# Mutations at the interface of an antibody Fv with a Duncaniella TolC family protein

The target was a TolC family protein from Duncaniella: GSDRINKLVKSDSFTYSIAPKLSWTLFDGFSRRNAVTSAKEQMLMGIDAYNLTVMTAYTEVENAMEAYNAALESMELNREVFIQSREAFDISMEQYKQGLTVFTNVVNAQIDWLNCANSLVAAHGDALIALVDLYKALGGAPQ

The starting Fv, numbered sequentially along its heavy (H:) and light (L:) chains, was: VH: EVQLQQSGAELVKPGASVKLSCTASGFTITGYYMHWVKQRPEQGLEWIGRINTETGYIKYDPKFQGKATITADTSSNSAYLQLSSLTSEDTAVYYCSRAKRLLGADYWGQGTLVTVSA VL: DIQMTQSPSSLSASLGGKVTITCKASQDIAKFLAWYQHKPGKGPRLLIHYASRLEPGIPSRFSGSGSGRDYSFSISNLEPEDIATYYCLQLYRGGTFGGGTKLEIK

Predicted starting complex, target first:
Amino acid sequence: GSDRINKLVKSDSFTYSIAPKLSWTLFDGFSRRNAVTSAKEQMLMGIDAYNLTVMTAYTEVENAMEAYNAALESMELNREVFIQSREAFDISMEQYKQGLTVFTNVVNAQIDWLNCANSLVAAHGDALIALVDLYKALGGAPQ
Amino acid sequence: EVQLQQSGAELVKPGASVKLSCTASGFTITGYYMHWVKQRPEQGLEWIGRINTETGYIKYDPKFQGKATITADTSSNSAYLQLSSLTSEDTAVYYCSRAKRLLGADYWGQGTLVTVSA
Amino acid sequence: DIQMTQSPSSLSASLGGKVTITCKASQDIAKFLAWYQHKPGKGPRLLIHYASRLEPGIPSRFSGSGSGRDYSFSISNLEPEDIATYYCLQLYRGGTFGGGTKLEIK
Repeated sequence: GSDRINKLVKSDSFTYSIAPKLSWTLFDGFSRRNAVTSAKEQMLMGIDAYNLTVMTAYTEVENAMEAYNAALESMELNREVFIQSREAFDISMEQYKQGLTVFTNVVNAQIDWLNCANSLVAAHGDALIALVDLYKALGGAPQ
Repeated sequence: EVQLQQSGAELVKPGASVKLSCTASGFTITGYYMHWVKQRPEQGLEWIGRINTETGYIKYDPKFQGKATITADTSSNSAYLQLSSLTSEDTAVYYCSRAKRLLGADYWGQGTLVTVSA
Repeated sequence: DIQMTQSPSSLSASLGGKVTITCKASQDIAKFLAWYQHKPGKGPRLLIHYASRLEPGIPSRFSGSGSGRDYSFSISNLEPEDIATYYCLQLYRGGTFGGGTKLEIK
């Protein structure tokens, strides 16, 4: 949602990722939180399904993890594109102030930046959905 | 100030495994991508893979799937590359590097020579 | 899998001259391309990221451009310290180095 967009825009100026922290969670959705790698390993190993019927549950978890990893990768790409589009806008604005370009180029760069912001929000949402699906697969596993 | 110190040269036999380390000083690896790169003599650079130490997501070049295993340990501030089932094709210098963003690594380790010889 | 075709494989040029190196990707990589300088006995040095963004501390005689699948890198006003092997690296899908270009100065 909206808080993440604000943090995303602000974090453009920081090395700080909106990926996982305790708070992202819900947010970092994604990310995969700092716990995501540990939780992924724990999900796989800590599923104490002790019998043959759990093979389907393992497959569902593996598929959900693959989808979640794909969503994380998409978010990484979209974050970089968003940052680069903001830099392109900043450059076009400076060129305009110096008389080296026309205002139309600034407007186009701003539109591109906004489109990249929307794409990043969508990628965040997709990662959250994939994370929820992963939790559902874990809750469906025999334990 | 910022340094990546890689483990020393390895001389290993075919079929064995080796684990190379890359220890950071002057920064913590959390929040960085850590990349591994292979350079064979008289050949160019090959990208092996990277780990996102914030999320734990690991991406490998398909050529190294099954050959390489990348891990990171934030408590030791180190990244690792394990190479399995070694052959003469694995004789190379292996570099680690860090990147804050997806694009481009700005600091590199000194390289670790792995020699696979009967 | 993204393949990178880097040309030429070697170059020889005069001091003060200009050289241009190209990389072609097997698919659109959306400017996710970096250029590296590699000298014997040292790790690679990042020169340019995102196809055209010069890294801090890198002289402006280095430049890059391109989009889509086609990218180029130029060094103007060549200096003796520019003797090295140069690589492109795509970072759009995993990573793939180009084959490298060995630059010598006559």

All structures and changes in binding were computed from predicted interfaces, not measured.

## The heavy-chain loops and the light-chain periphery

The first step combined H:E54W with H:L102M and scored far below the starting design, which remained the incumbent. H:Glu54 had made no steady contact, whereas H:Leu102 had rested against Leu77 of the target (whose residues carry no prefix). The variant could not be placed with confidence, and neither mutation could be singled out.

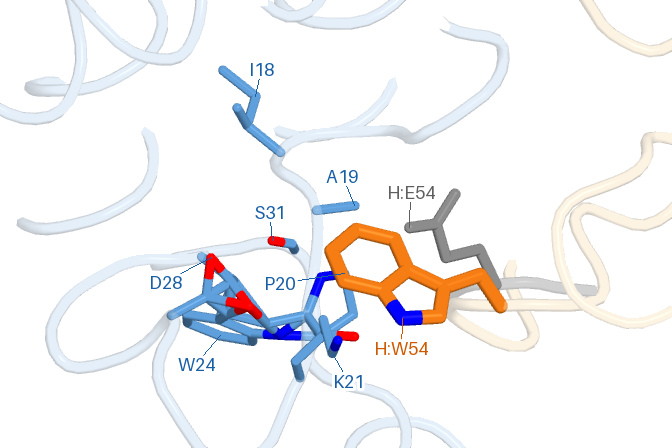
H:E54W laid onto the earlier pose near target Ala19, Pro20 and Lys21, with the old side chain gray, the new one orange and target residues blue. Throughout, dashed lines are the polar contacts of just the one model drawn; a bond that most other predictions lack is treated as absent in the text.

H:R101H with L:G94H was predicted to be tolerated, leaving the incumbent in place. H:Arg101 had formed salt bridges to Glu80 and Glu87 and lain against Ile83; the shorter, largely neutral histidine kept only packing with Glu80. L:His94 found no steady partner. The pose shifted, and new contacts, including a hydrogen bond from L:His49 to Gln84, may have offset the losses.

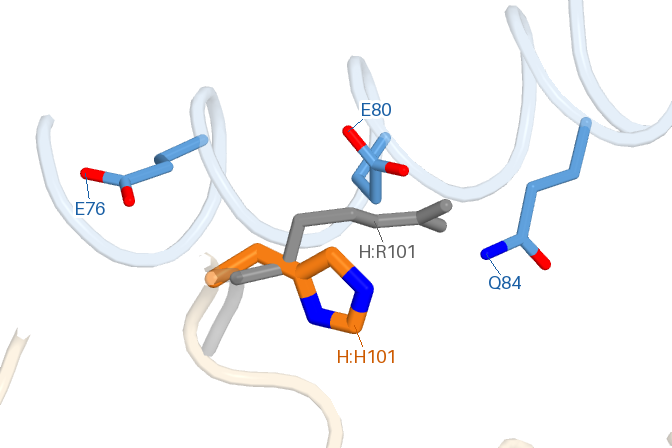
H:R101H with target Glu76, Glu80 and Gln84, the old binder laid onto the new pose.

L:A30I scored below the incumbent. Unlike alanine, the isoleucine in CDR-L1 reached Asp112, but the binder moved, parting H:Tyr33 from Glu76 and H:Leu102 from Leu77. The new contact apparently did not repay those losses.

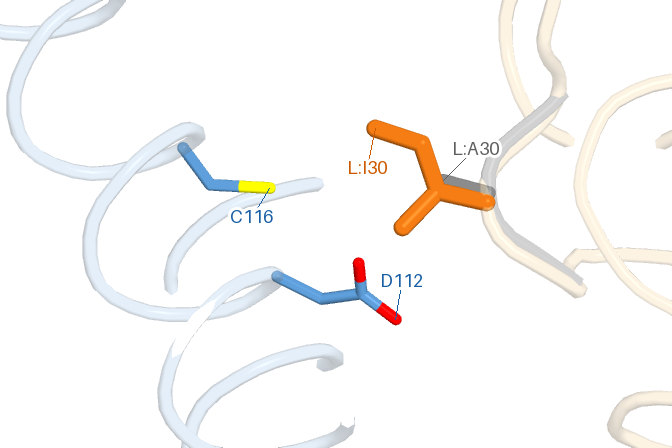
L:A30I with target Asp112 and Cys116, the old binder laid onto the new pose.

H:T55S scored level with the incumbent and was not retained. The CDR-H2 threonine had only grazed Leu72 and Glu76, so little seemed to be lost when serine, lacking its methyl group, made no steady contact in a shifted pose.

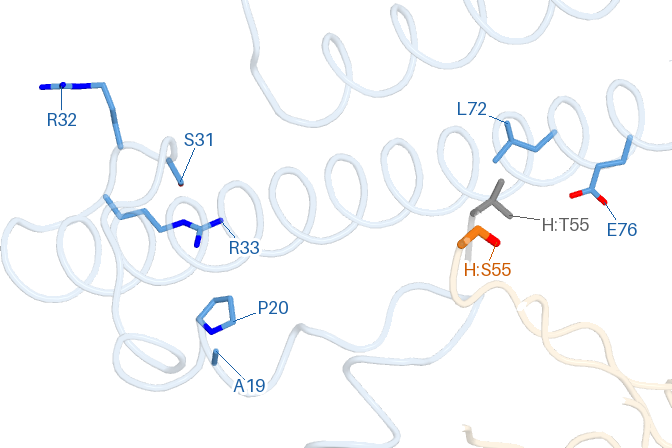
H:T55S with target residues including Leu72 and Glu76.

## CDR-L2 at Gln84

The mutation L:R53V was predicted to be severely damaging. Arginine had hydrogen-bonded to Gln84, including its backbone, and no reliable pose emerged with valine. A short, nonpolar side chain cannot supply those bonds, which plausibly explained the loss.

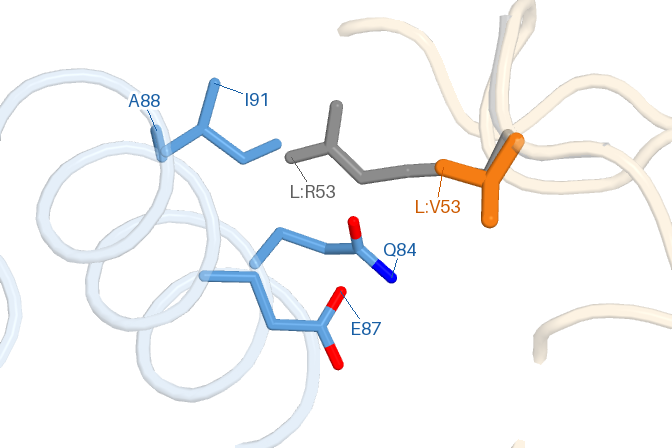
L:R53V laid onto the earlier pose beside target Gln84, Glu87, Ala88 and Ile91.

Pairing L:Y50W with L:R53F also scored far below the incumbent. Both original residues had engaged Gln84, the tyrosine through packing, and the variant's placement was uncertain. Phenylalanine, like valine, lacks arginine's charge and hydrogen-bond donors, although the larger tryptophan may have contributed too.

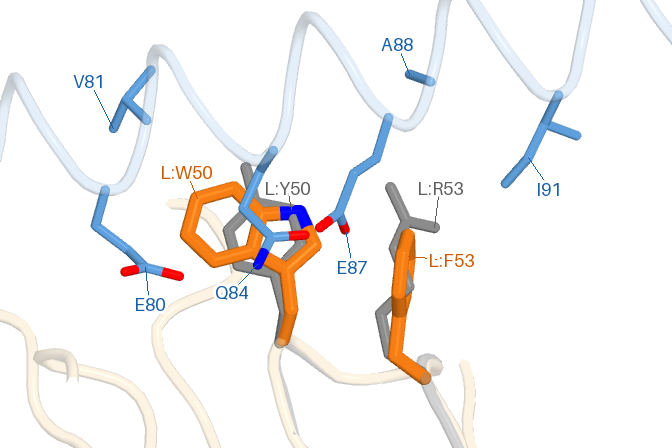
L:R53F and L:Y50W laid onto the earlier pose near target Glu80, Gln84 and Glu87.

## Packing along the helix from Asn69 to Val81

In the next step, H:Y57L was predicted to be tolerated, though it was not adopted. The CDR-H2 tyrosine had packed against Asn69 and Glu73, while leucine kept only Asn69. The aromatic ring therefore appeared dispensable.

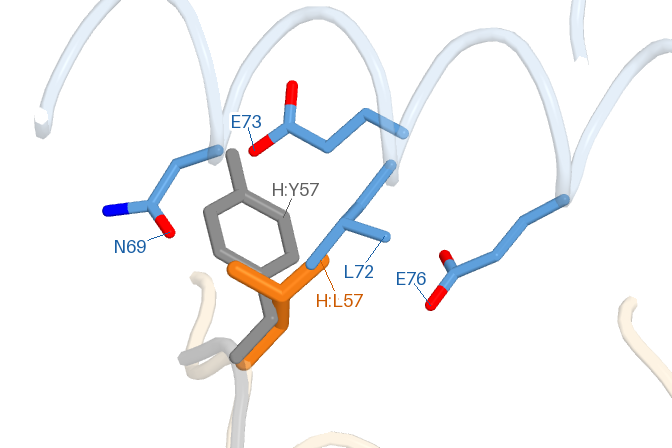
H:Y57L with target Asn69, Leu72, Glu73 and Glu76.

H:G56L together with L:Y92V scored far below the incumbent. H:Gly56 had lacked a steady contact, L:Tyr92 had covered Leu77, and the variant yielded no dependable pose. Either reduced hydrophobic packing or the loss of glycine's backbone freedom could have been responsible.

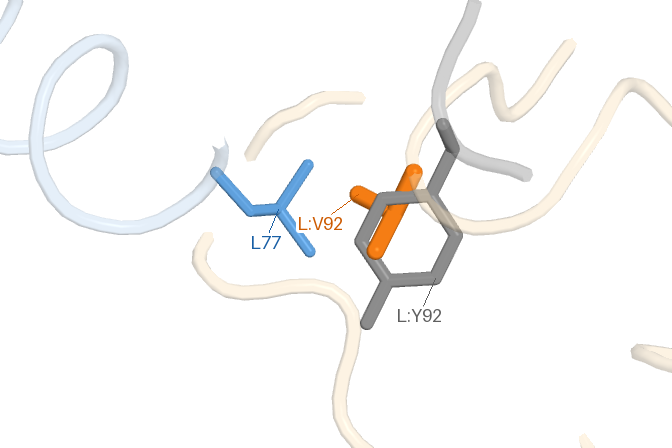
L:Y92V beside target Leu77.

H:Y57L, now accompanied by H:L103I, scored above the incumbent, and both mutations were carried forward. H:Leu57 lay against Leu72 as well as Asn69 and Glu73, while H:Ile103 in CDR-H3 met Glu80 as leucine had. Since H:Y57L alone had been neutral, the gain seemed to require isoleucine, whose β-branching may have steadied the loop.

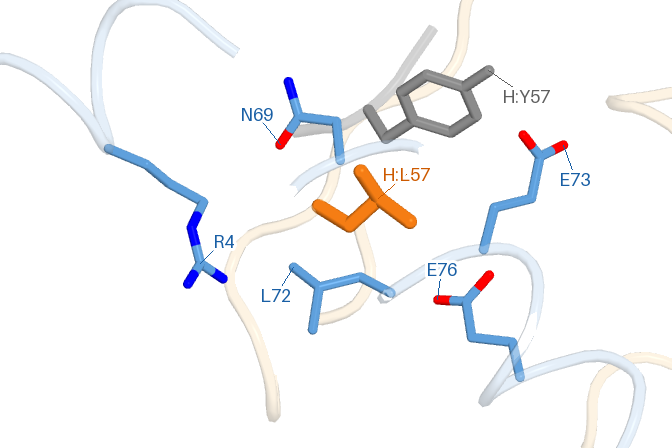
H:Y57L with target residues including Asn69, Leu72 and Glu73.

On this new incumbent, H:L102A with L:F32L was predicted to be strongly damaging. H:Leu102 had contacted Glu76 and Leu77, and L:Phe32 had spanned Leu77, Glu80 and Val81. Shrinking both probably uncovered the hydrophobic patch around Leu77, but the variant could not be confidently positioned and their separate effects remained unknown.

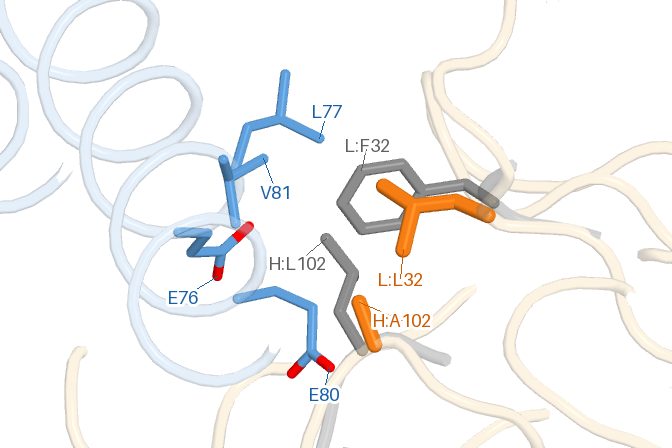
L:F32L and H:L102A laid onto the earlier pose at target Glu76, Leu77, Glu80 and Val81.

## CDR-H3 and the surrounding loops

H:T30Y scored about the same as the incumbent and was set aside. Neither threonine nor tyrosine held a steady contact, consistent with this CDR-H1 position lying outside the interface.

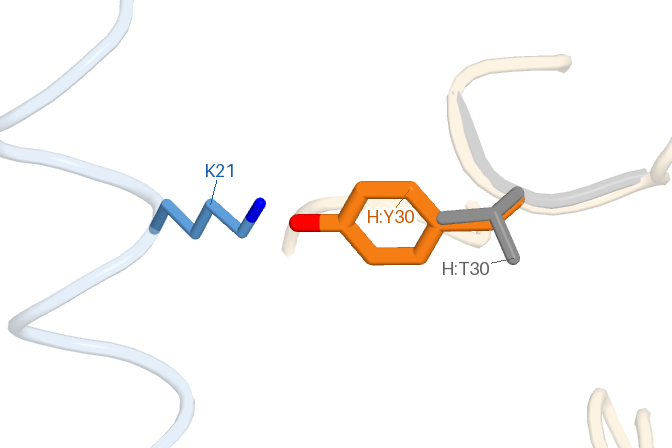
H:T30Y near target Lys21, the old binder laid onto the new pose.

The prediction for H:R101N was that it would be damaging. Asparagine merely brushed Glu80, giving up arginine's salt bridges to Glu80 and Glu87 and its packing with Ile83. The earlier histidine variant had also lost the bridges, but had kept packing with Glu80 and gained contacts elsewhere, so charge alone probably did not decide the outcome.

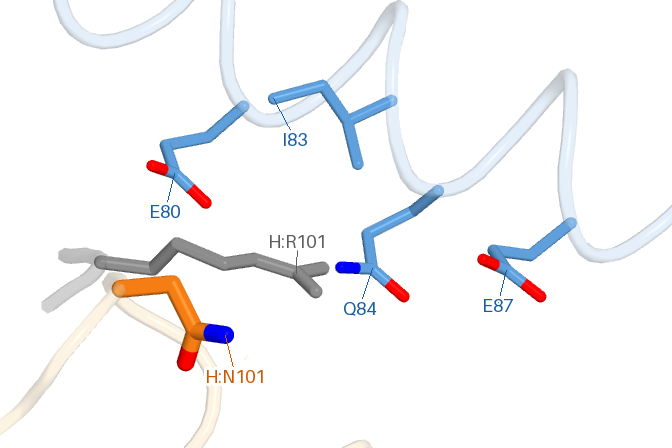
H:R101N with target Glu80, Ile83, Gln84 and Glu87.

L:A30I, repeated in the presence of H:Leu57 and H:Ile103, was predicted to be advantageous, and this variant became the incumbent. Where alanine had had no steady partner, isoleucine now lightly touched Val81 in a shifted pose. So slight a contact hardly explained the gain, but the contrast with the earlier attempt suggested that the mutation's value depended on the heavy chain.

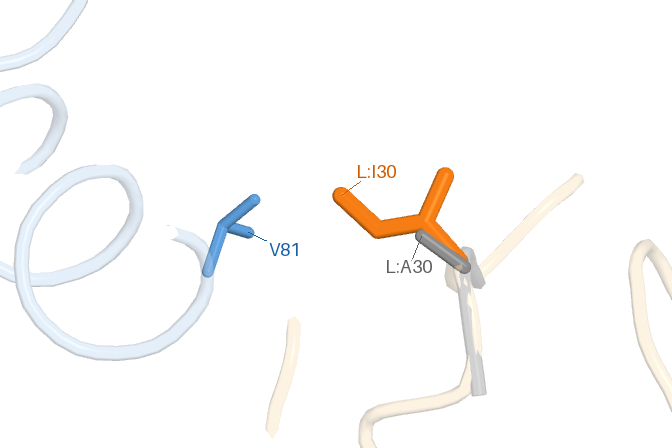
L:A30I beside target Val81.

The following step combined the reversion H:I103L with L:I30K and scored far below the incumbent. Leucine still met Glu80, lysine lost the light touch on Val81, and the pose moved, with H:Thr55 losing the packing it had by then acquired against Leu72. This step could not apportion the damage between the mutations.

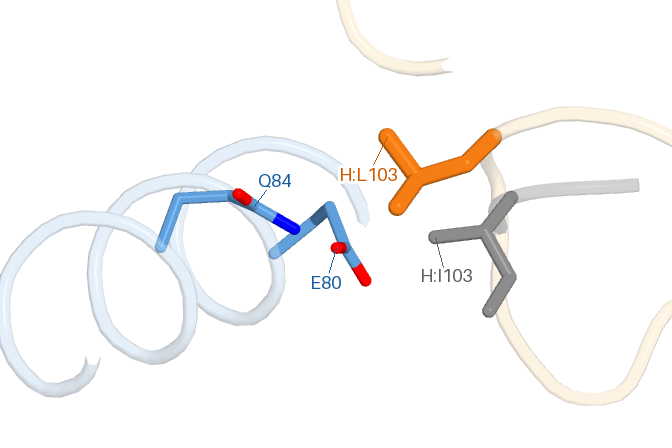
H:I103L with target Glu80 and Gln84.

In CDR-H1, H:Y33W scored below the incumbent. Tryptophan packed against Glu76 just as tyrosine had, but H:Thr55 again parted from Leu72. The bulkier ring may have disturbed the seating of neighbouring CDR-H2.

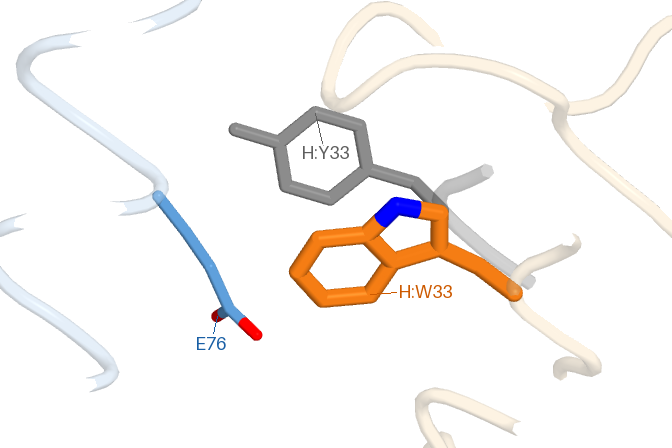
H:Y33W beside target Glu76.

H:E54I was predicted to be highly damaging. The glutamate had only skimmed Arg79, yet isoleucine left the complex without a reliable pose. Together with the earlier variant containing tryptophan here, this suggested that the position disfavored hydrophobic residues, perhaps because it was exposed to solvent or benefited from attraction to Arg79.

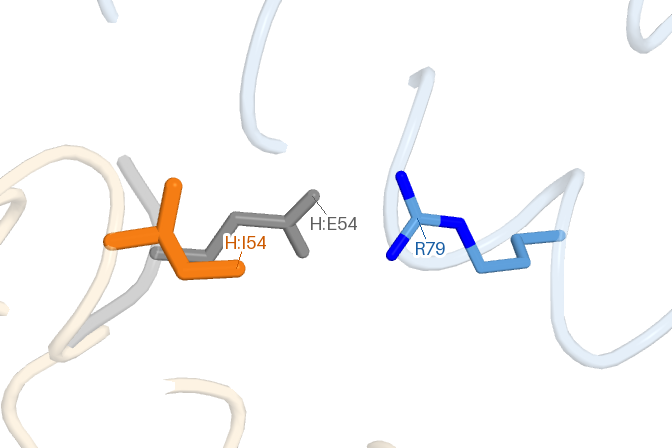
H:E54I laid onto the earlier pose near target Arg79.

Made alone, H:I103L scored far below the incumbent. Both isomers packed against Glu80, so that contact did not explain the difference, but H:Thr55 once more lost Leu72. This isolated the importance of H:Ile103, whose shape may have influenced how the heavy chain sat along the helix.

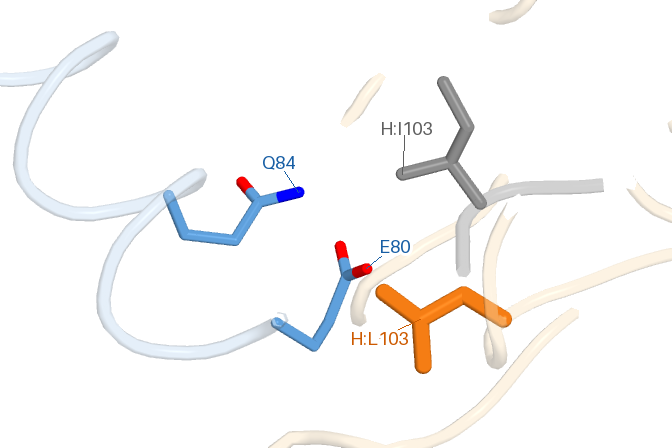
H:I103L beside target Glu80 and Gln84.

## The interface as a whole

The best design carried H:Y57L, H:L103I and L:A30I. It scored far above the starting Fv, and its interface was predicted with moderate confidence.

Its sequence was: VH: EVQLQQSGAELVKPGASVKLSCTASGFTITGYYMHWVKQRPEQGLEWIGRINTETGLIKYDPKFQGKATITADTSSNSAYLQLSSLTSEDTAVYYCSRAKRLIGADYWGQGTLVTVSA VL: DIQMTQSPSSLSASLGGKVTITCKASQDIIKFLAWYQHKPGKGPRLLIHYASRLEPGIPSRFSGSGSGRDYSFSISNLEPEDIATYYCLQLYRGGTFGGGTKLEIK

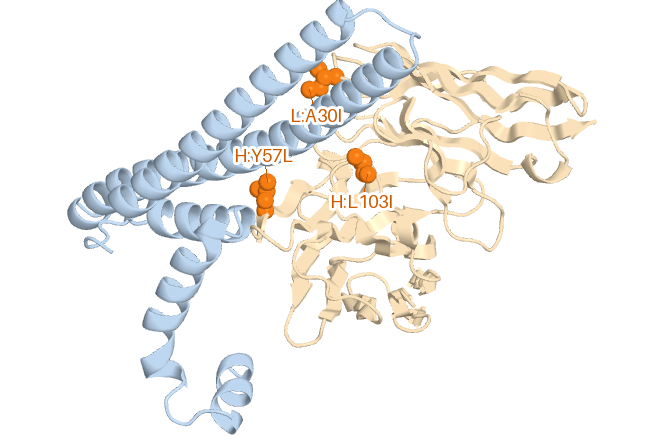
The final complex, with the target pale blue, the binder pale orange and side chains that differ from the start as orange spheres.

The predictions favored a binder that met this glutamate-rich helix with positive charges and hydrogen-bond donors. H:Lys59 and L:Arg93 paired with Glu73, H:Arg50 and H:Asn52 with Glu76, H:Arg101 with Glu80, and L:Arg53 with Gln84 and Glu87, although only the last two of these binder positions were mutated. Packing completed the surface: L:Phe32 and L:Tyr92 covered the patch around Leu77, H:Tyr33 lay against Glu76, and H:Thr55 and H:Leu57 met Leu72.

The clearest modelled preference in shape was for isoleucine over leucine at H:103. Leucine sufficed at H:57, and isoleucine at L:30 helped only once both heavy-chain mutations were present. The predictions argued against hydrophobic replacements for L:Arg53 or H:Glu54, asparagine at H:101 and tryptophan at H:33. On the weaker evidence of paired mutations, they also favored keeping large hydrophobic side chains around Leu77.